Engineer: A tryptophan on one of the target's helices stands out at this site, with aromatic neighbours around it. The target is the very short patch repair protein: MSRIQSKNTTPEKTVRSLLHQMGYRFRLHRKKLSGKPDIILPKYKSVVFVHGCFWHRHKNCKDATTPKSNTAFWKKKFKLNVERDKKNQKELHRQGWKLIIIWQCEIIDLQRLALKLKRKLII

The starting binder is a nanobody, numbered sequentially along its chain: QVKLEESGGGLVQAGGSLRLSCAASGSISRFSAVGWFRQAPGKEREFVADIDIFLGSTYYADSVKGRFTIYRDNYKNTVYLQMNSLKPEDTAVYYCNAVRGSSGSEYWGQGTQVTVSS

Backbone model:
């Protein structure tokens, strides 16, 4: 069975609720796509990823600091996460998908997030 | 002040199970990662498992994959490590570790002893 239970979390629910309120139609849990995006908008050929700023290394973000101890462990873990993200993004792009990354720090302001989604979800 | 309190260690026969708990004072939602490390006598501390608090994604050392499960309890500000199919090689002091991504601060519990008899 699944070794990781990361789907249908509170942040992902927040983004889905916002998309629904904005009138977008989307699908969930398309397991064949690289990176297994939880939110897929076929009309816009778009997939949405919700990324934690710390784990996925959001550039220039106060929430993406580097721990001062266990540095070799954290450096390796961050490198693996970034490389996996890059590989998944490249494959999805090759298949014609647009990727929309919603960062943890962006979920705080739903009005601003809605503007970002509207700008990115164009046909 | 952040305090992490481990519990659930003890003596168990090989093949048995234990569940460790790491209770945080205050909300665990302020952390980016909570997890477990272990240290056996005469060995360096090694990573066991952690959980992405924001998304719930889990990560495991190869030596424990398929046997250990890390998860959180939404009600209790607690992260658990369910340890199944325990082996004598799992004998160690287990430490909870939490990281606040906004500052880079790390917090450690006092440790709880797990002893697996053959």
């Amino acid at each position: 069975m699944s070794r990781i239970q990361s789907k249908n979390t509170t942040p992902e629910k927040t983004v889905r609720s916002l998309l629904h309120q904005m009138g977008y139609r989307f699908r969930l849990h398309r397991k064949k796509l690289s990176g297994k995006p939880d939110i897929i908008l076929p009309k816009y050929k778009s997939v949405v990823f919700v990324h934690g700023c710390f784990w996925h290394r959001h550039k220039n973000c106060k929430d993406a600091t580097t721990p001062k101890s266990n540095t070799a462990f954290w450096k390796k873990k961050f490198k693996l996460n970034v490389e996996r993200d890059k590989k998944n993004q490249k494959e999805l792009h090759r298949q014609g998908w647009k990727l929309i990354i919603i960062w943890q720090c962006e979920i705080i302001d739903l009005q601003r997030l809605a503007l970002k989604l509207k700008r990115k979800l164009i046909i | 002040q952040v305090k992490l309190e481990e519990s659930g260690g003890g003596l168990v026969q090989a093949g048995g199970s234990l569940r460790l708990s790491c209770a945080a004072s205050g909300s665990i939602s302020r952390f980016s990662a909570v997890g477990w490390f272990r240290q056996a006598p005469g060995k360096e501390r090694e990573f066991v498992a952690d959980i992405d608090i924001f998304l719930g994604s889990t990560y495991y050392a190869d030596s424990v994959k398929g046997r250990f499960t890390i998860y959180r309890d939404n009600y209790k500000n607690t992260v658990y490590l369910q340890m199944n199919s325990l082996k004598p090689e799992d004998t160690a002091v287990y430490y909870c570790n939490a990281v606040r991504g906004s500052s880079g601060s790390e917090y450690w519990g006092q440790g709880t002893q797990v002893t697996v008899s053959s």

Analyst: That tryptophan is target W55, beside target F54. Every structure and binding effect here comes from computation, with no measurement behind it. Each step is compared with the template, the best design so far.

Engineer: True or false: with S32G and V99L, the binder is predicted to bind less well than the template.

Analyst: True, by a wide margin. In CDR1, binder S32 rests against target F54 and hydrogen-bonds through its backbone to target W55, while binder V99 in CDR3 meets target F54 and W74. The variant has no reliable pose, and either replacement could be responsible.

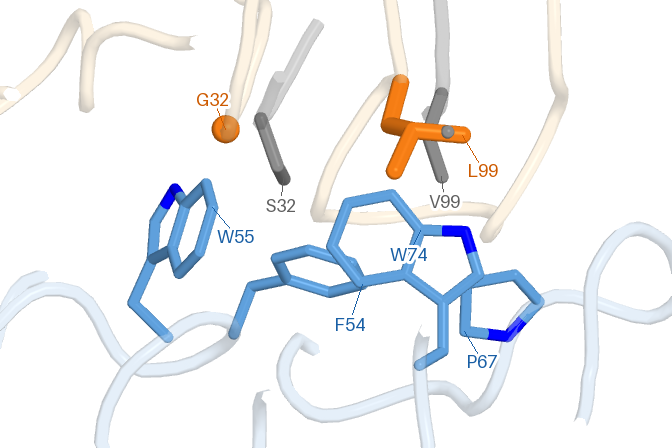
S32G and V99L near target F54, W55 and W74, with old side chains gray, new ones orange and target residues blue. Dashes in these pictures mark polar contacts in a single prediction; the text counts only contacts that most of the models share.

Engineer: Does S103K compromise predicted binding?

Analyst: Yes, it does. Serine and lysine alike only graze target T65 from CDR3. Binder E106 trades its hydrogen bond to target N70 for one to the backbone of target S69, but that hardly explains the decline.

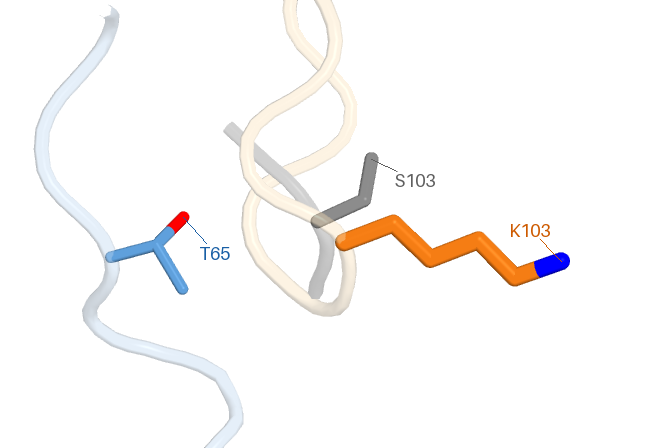
S103K beside target T65.

Engineer: Does S57N push the expected affinity up or down?

Analyst: Up, so N57 joins the template. Neither side chain makes a lasting target contact from this CDR2 position, and binder E106 loses its bond to target N70. The contacts leave the gain unexplained.

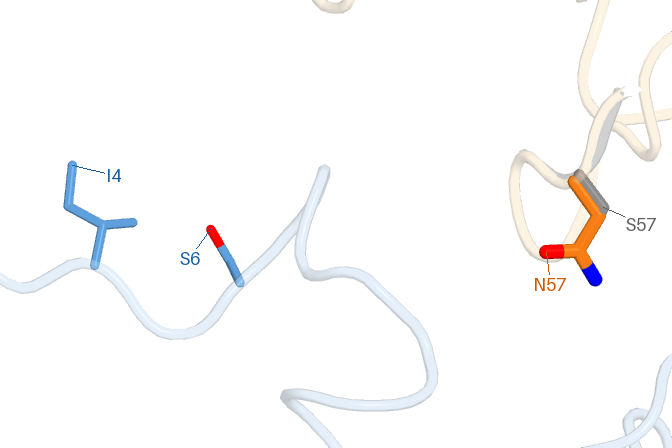
S57N near target I4 and S6.

Engineer: Describe the modelled effect of S32D with S105A.

Analyst: None, so the template stays. Binder D32 keeps the serine's contacts with target F54 and W55, and CDR3 position 105 has no steady partner either way. Binder F47 and N57 pick up contacts near the target's N-terminus, without evident benefit.

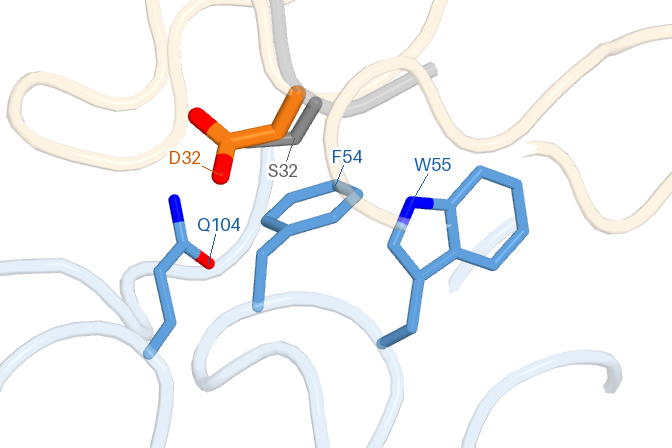
S32D near target F54, W55 and Q104.

Engineer: Is S32D with N57S likely to be harmful?

Analyst: Yes, the prediction is weaker binding. Binder D32 again preserves the serine's contacts, and position 57 has no stable partner. Since N57S undoes an earlier gain, it is the likelier cause.

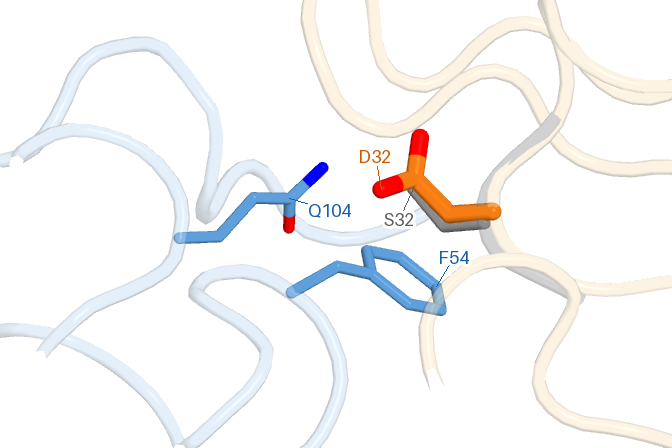
S32D near target F54 and Q104.

Engineer: True or false: F54L leaves the binder with lower predicted affinity.

Analyst: True. The binder's own F54, in CDR2, lies against target P11, G52 and Q104. Leucine keeps P11 and Q104 but misses G52, and neighbouring binder L55 loses target V50. A broad, flat ring probably fills this spot better than a shorter, branched chain.

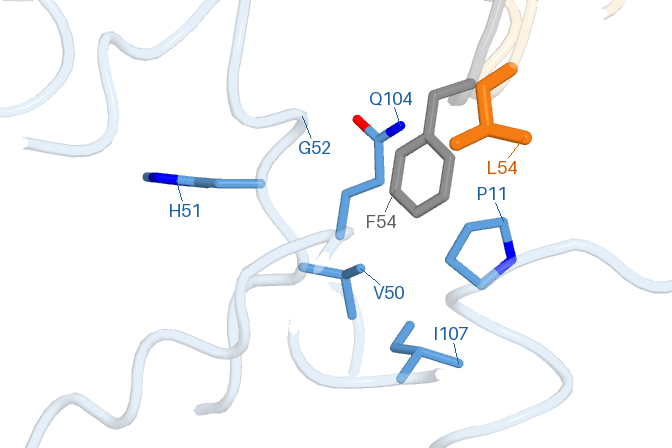
F54L among target P11, V50, H51, G52 and Q104.

Engineer: Does I51R compromise binding in the model?

Analyst: Yes, severely. Both residues merely brush target W55, so direct contacts offer no explanation. Position 51 usually faces into a nanobody's fold, where a charge might unsettle CDR2.

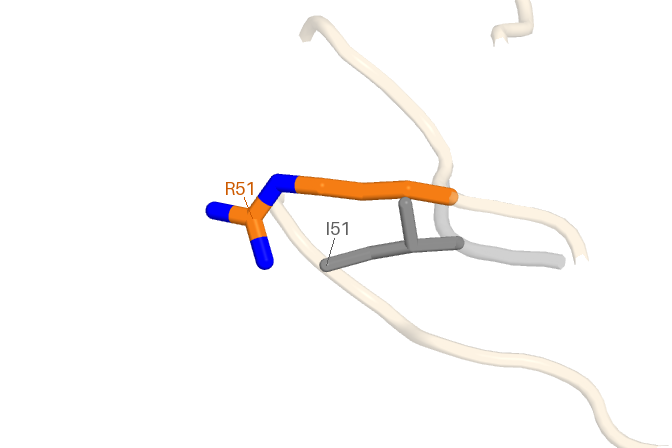
I51R, with no target residue close enough to be drawn.

Engineer: Which way do S32D and V99P move the expected affinity?

Analyst: Far down. Binder V99 sits against target F54, P67 and W74, and S32 against target F54 and W55, but the variant cannot be placed with confidence. Earlier D32 variants keep their pose, so I suspect the proline, which restricts the backbone and removes its amide hydrogen.

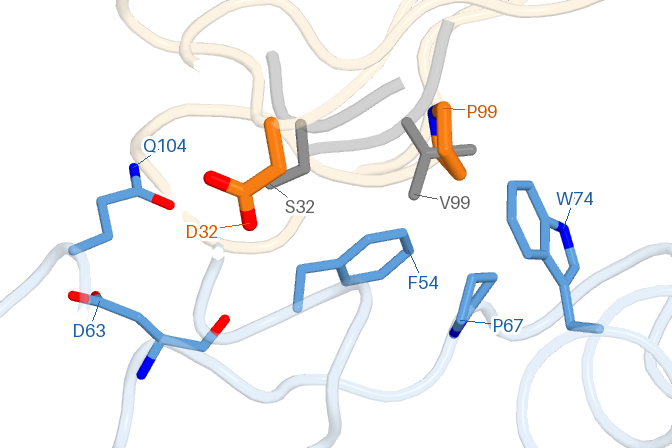
S32D and V99P near target F54, P67 and W74.

Engineer: Give me a verdict on the predicted consequence of E106S.

Analyst: Improvement, and S106 enters the template. In CDR3, the glutamate touches target P67 and hydrogen-bonds to target S69 and W74. Serine simply rests against S69, while binder framework residue F37 gains target N70. Those bonds may not repay the cost of confining a long, charged side chain.

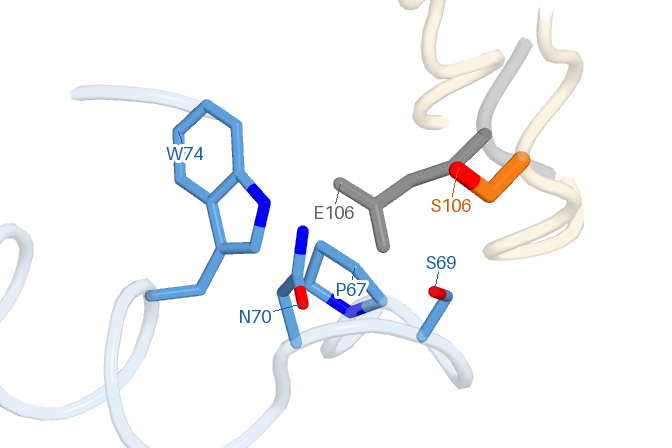
E106S near target P67, S69, N70 and W74.

Engineer: Are Y59V and G101K together likely to harm binding?

Analyst: Yes, the predicted harm is large. Binder Y59 in CDR2 leans on target W55, and G101 in CDR3 bonds backbone to backbone with target T65. No dependable pose remains. Removing the ring or crowding that close backbone approach could each account for it.

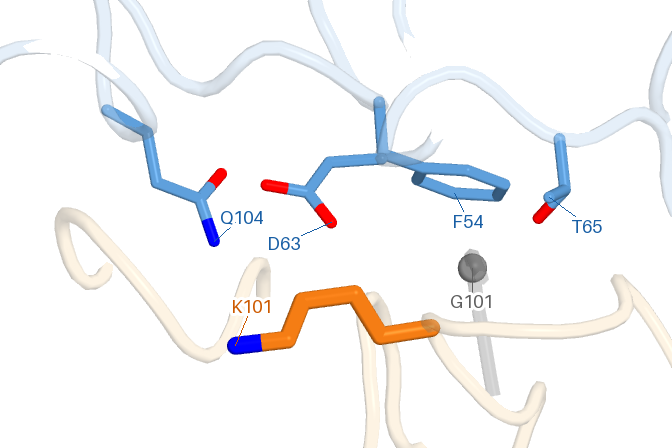
G101K near target F54, D63 and T65.

Engineer: True or false: with D52N, the modelled binding falls short of the template's.

Analyst: True, far short. Binder D52 in CDR2 both touches and hydrogen-bonds to target W55, and with asparagine the pose becomes uncertain. The two are nearly the same size, so the charge or the second accepting oxygen seems to matter.

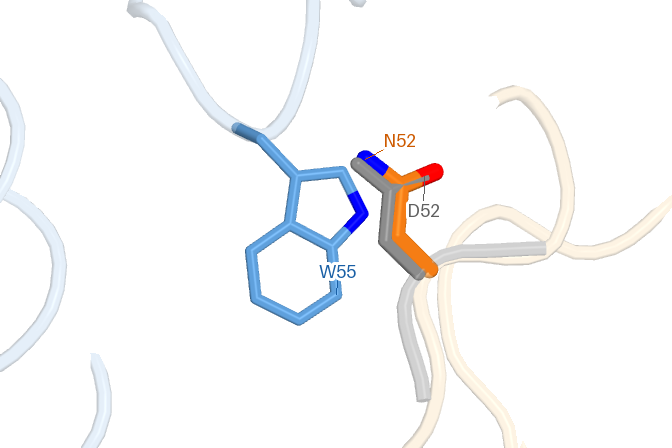
D52N beside target W55.

Engineer: Is L55W predicted to compromise binding?

Analyst: Yes, heavily. Binder L55 in CDR2 lies on target V50 and H51. The tryptophan keeps both, adds target T9 and G52, and forms hydrogen bonds with the backbones of target S6 and V50. Despite these extra contacts, its bulk may strain the fit.

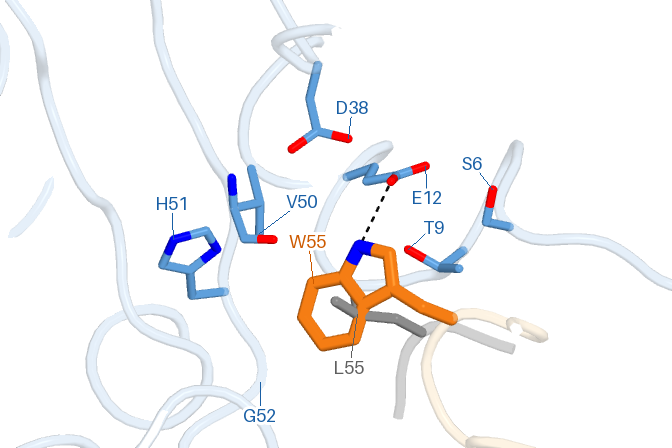
L55W among target S6, T9, V50, H51 and G52.

Engineer: Does L55G send the computed affinity up or down?

Analyst: Up, and the template takes G55. Glycine gives up target V50 and H51 and just skims target E12. Binder F54 now reaches target H51 and binder N57 meets target W55, although binder S32 and D52 lose their hydrogen bonds to that tryptophan. With glycine ahead of leucine, and leucine ahead of tryptophan, I infer that this loop needs room to settle.

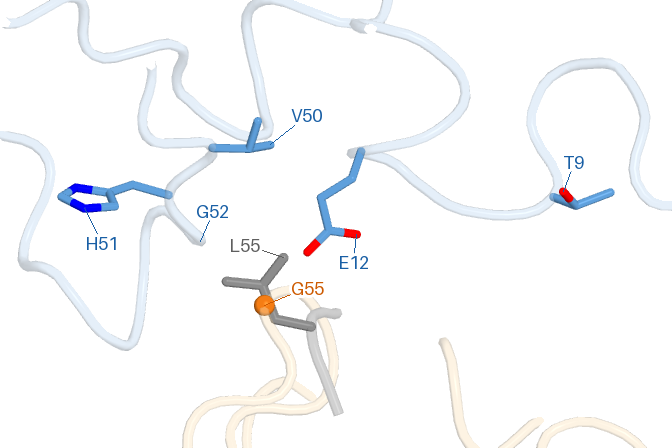
L55G near target E12, V50 and H51.

Engineer: What do D50Y and G101N do to predicted binding?

Analyst: Decline, and a steep one. Binder D50 in CDR2 touches target W55 and forms a salt bridge with target K77. Tyrosine contacts target W55, F73 and W74 but cannot pair with the lysine's charge. Binder N101 still bonds to target T65, though no longer backbone to backbone, and binder G104 loses its bond there. Either replacement may be costly.

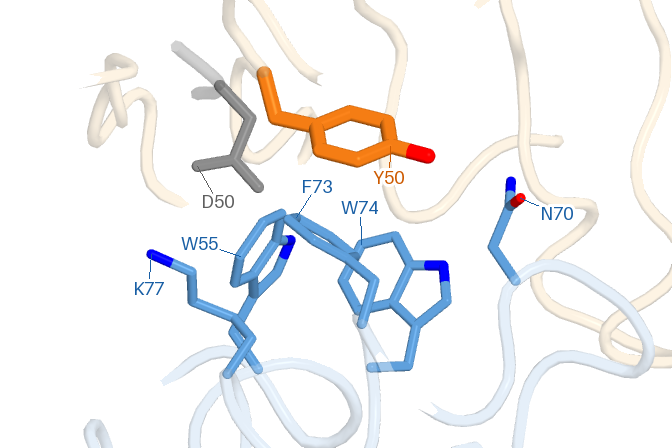
D50Y among target W55, F73, W74 and K77.

Engineer: Is the pair A33Y and I51Y likely to be harmful?

Analyst: No, it is predicted to help, and both join the template. In CDR1, binder A33 touches target W55 and W74, and tyrosine extends that to target F54 and F73. Binder Y51 only grazes target S6 and W55, while binder Y59 gains target R84. A ring nestling among aromatics is an appealing explanation, but neither replacement is tested alone.

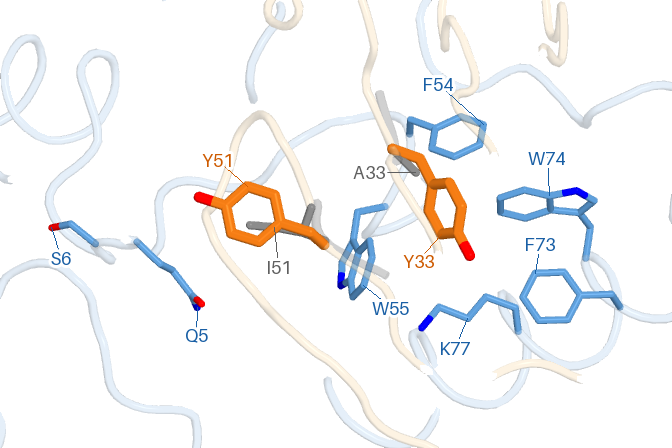
A33Y and I51Y near target S6, F54, W55, F73 and W74.

Engineer: True or false: S102Y weakens the binder's expected hold on the target.

Analyst: True, greatly. Binder S102 in CDR3 lightly touches target K62, D63 and T65, and the tyrosine variant finds no convincing pose. A large ring may crowd this target loop, right beside binder G101's backbone bonds.

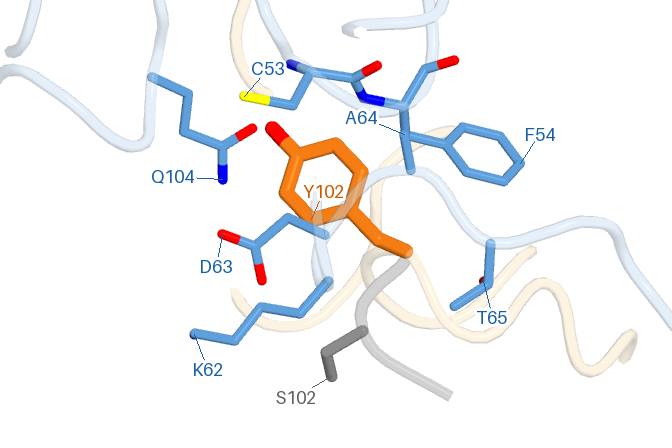
S102Y laid onto the earlier design's pose, near target K62, D63 and T65.

Engineer: Do Y33H and S102D compromise the computed binding?

Analyst: Yes, substantially. Binder H33 keeps target F54 and W74 but loses target W55 and F73. Binder D102 skims the same loop as the serine, bringing a negative charge near target D63. Binder N57 and Y59 also lose their contacts with target H56 and R84, respectively. The smaller, more polar ring and charge repulsion are both plausible causes.

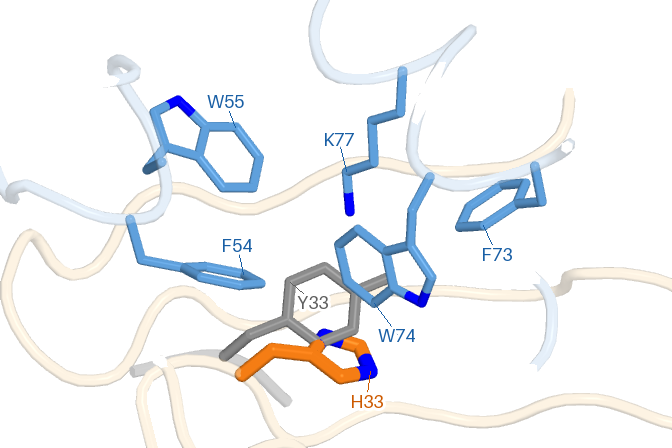
Y33H among target F54, W55, F73 and W74.

Engineer: Which design comes out best overall?

Analyst: The one carrying A33Y, I51Y, L55G, S57N and E106S, with a confidently modelled interface and far better predicted binding than the start: QVKLEESGGGLVQAGGSLRLSCAASGSISRFSYVGWFRQAPGKEREFVADYDIFGGNTYYADSVKGRFTIYRDNYKNTVYLQMNSLKPEDTAVYYCNAVRGSSGSSYWGQGTQVTVSS

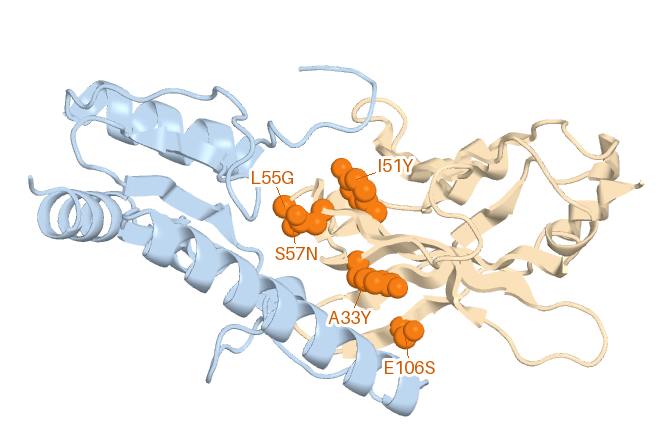
The final complex, with the target pale blue, the binder pale orange and side chains that differ from the start as orange spheres.

Engineer: So what does this target want from a binder?

Analyst: The predictions favor covering its aromatic cluster of F54, W55, F73 and W74 with rings and compact hydrophobic groups, here binder Y33, F37, F47 and V99. They favor aspartates at binder 50 and 52, both against target W55, with D50 also pairing with target K77. Binder F54 supplies a flat ring for the patch around target P11 and G52. In the best design, binder N57 and Y59 hydrogen-bond to target H56 and R84, respectively.

Elsewhere they favor small residues: glycine at binder 55, serine at 106, and the original glycines and serines from 101 to 104, where the backbone bonds to target T65. They disfavor bulk at binder 55 or 102, arginine at 51, lysine at 103 and asparagine at 52. Changes at 50, 59, 99 and 101 look risky too, though those appear only in paired replacements.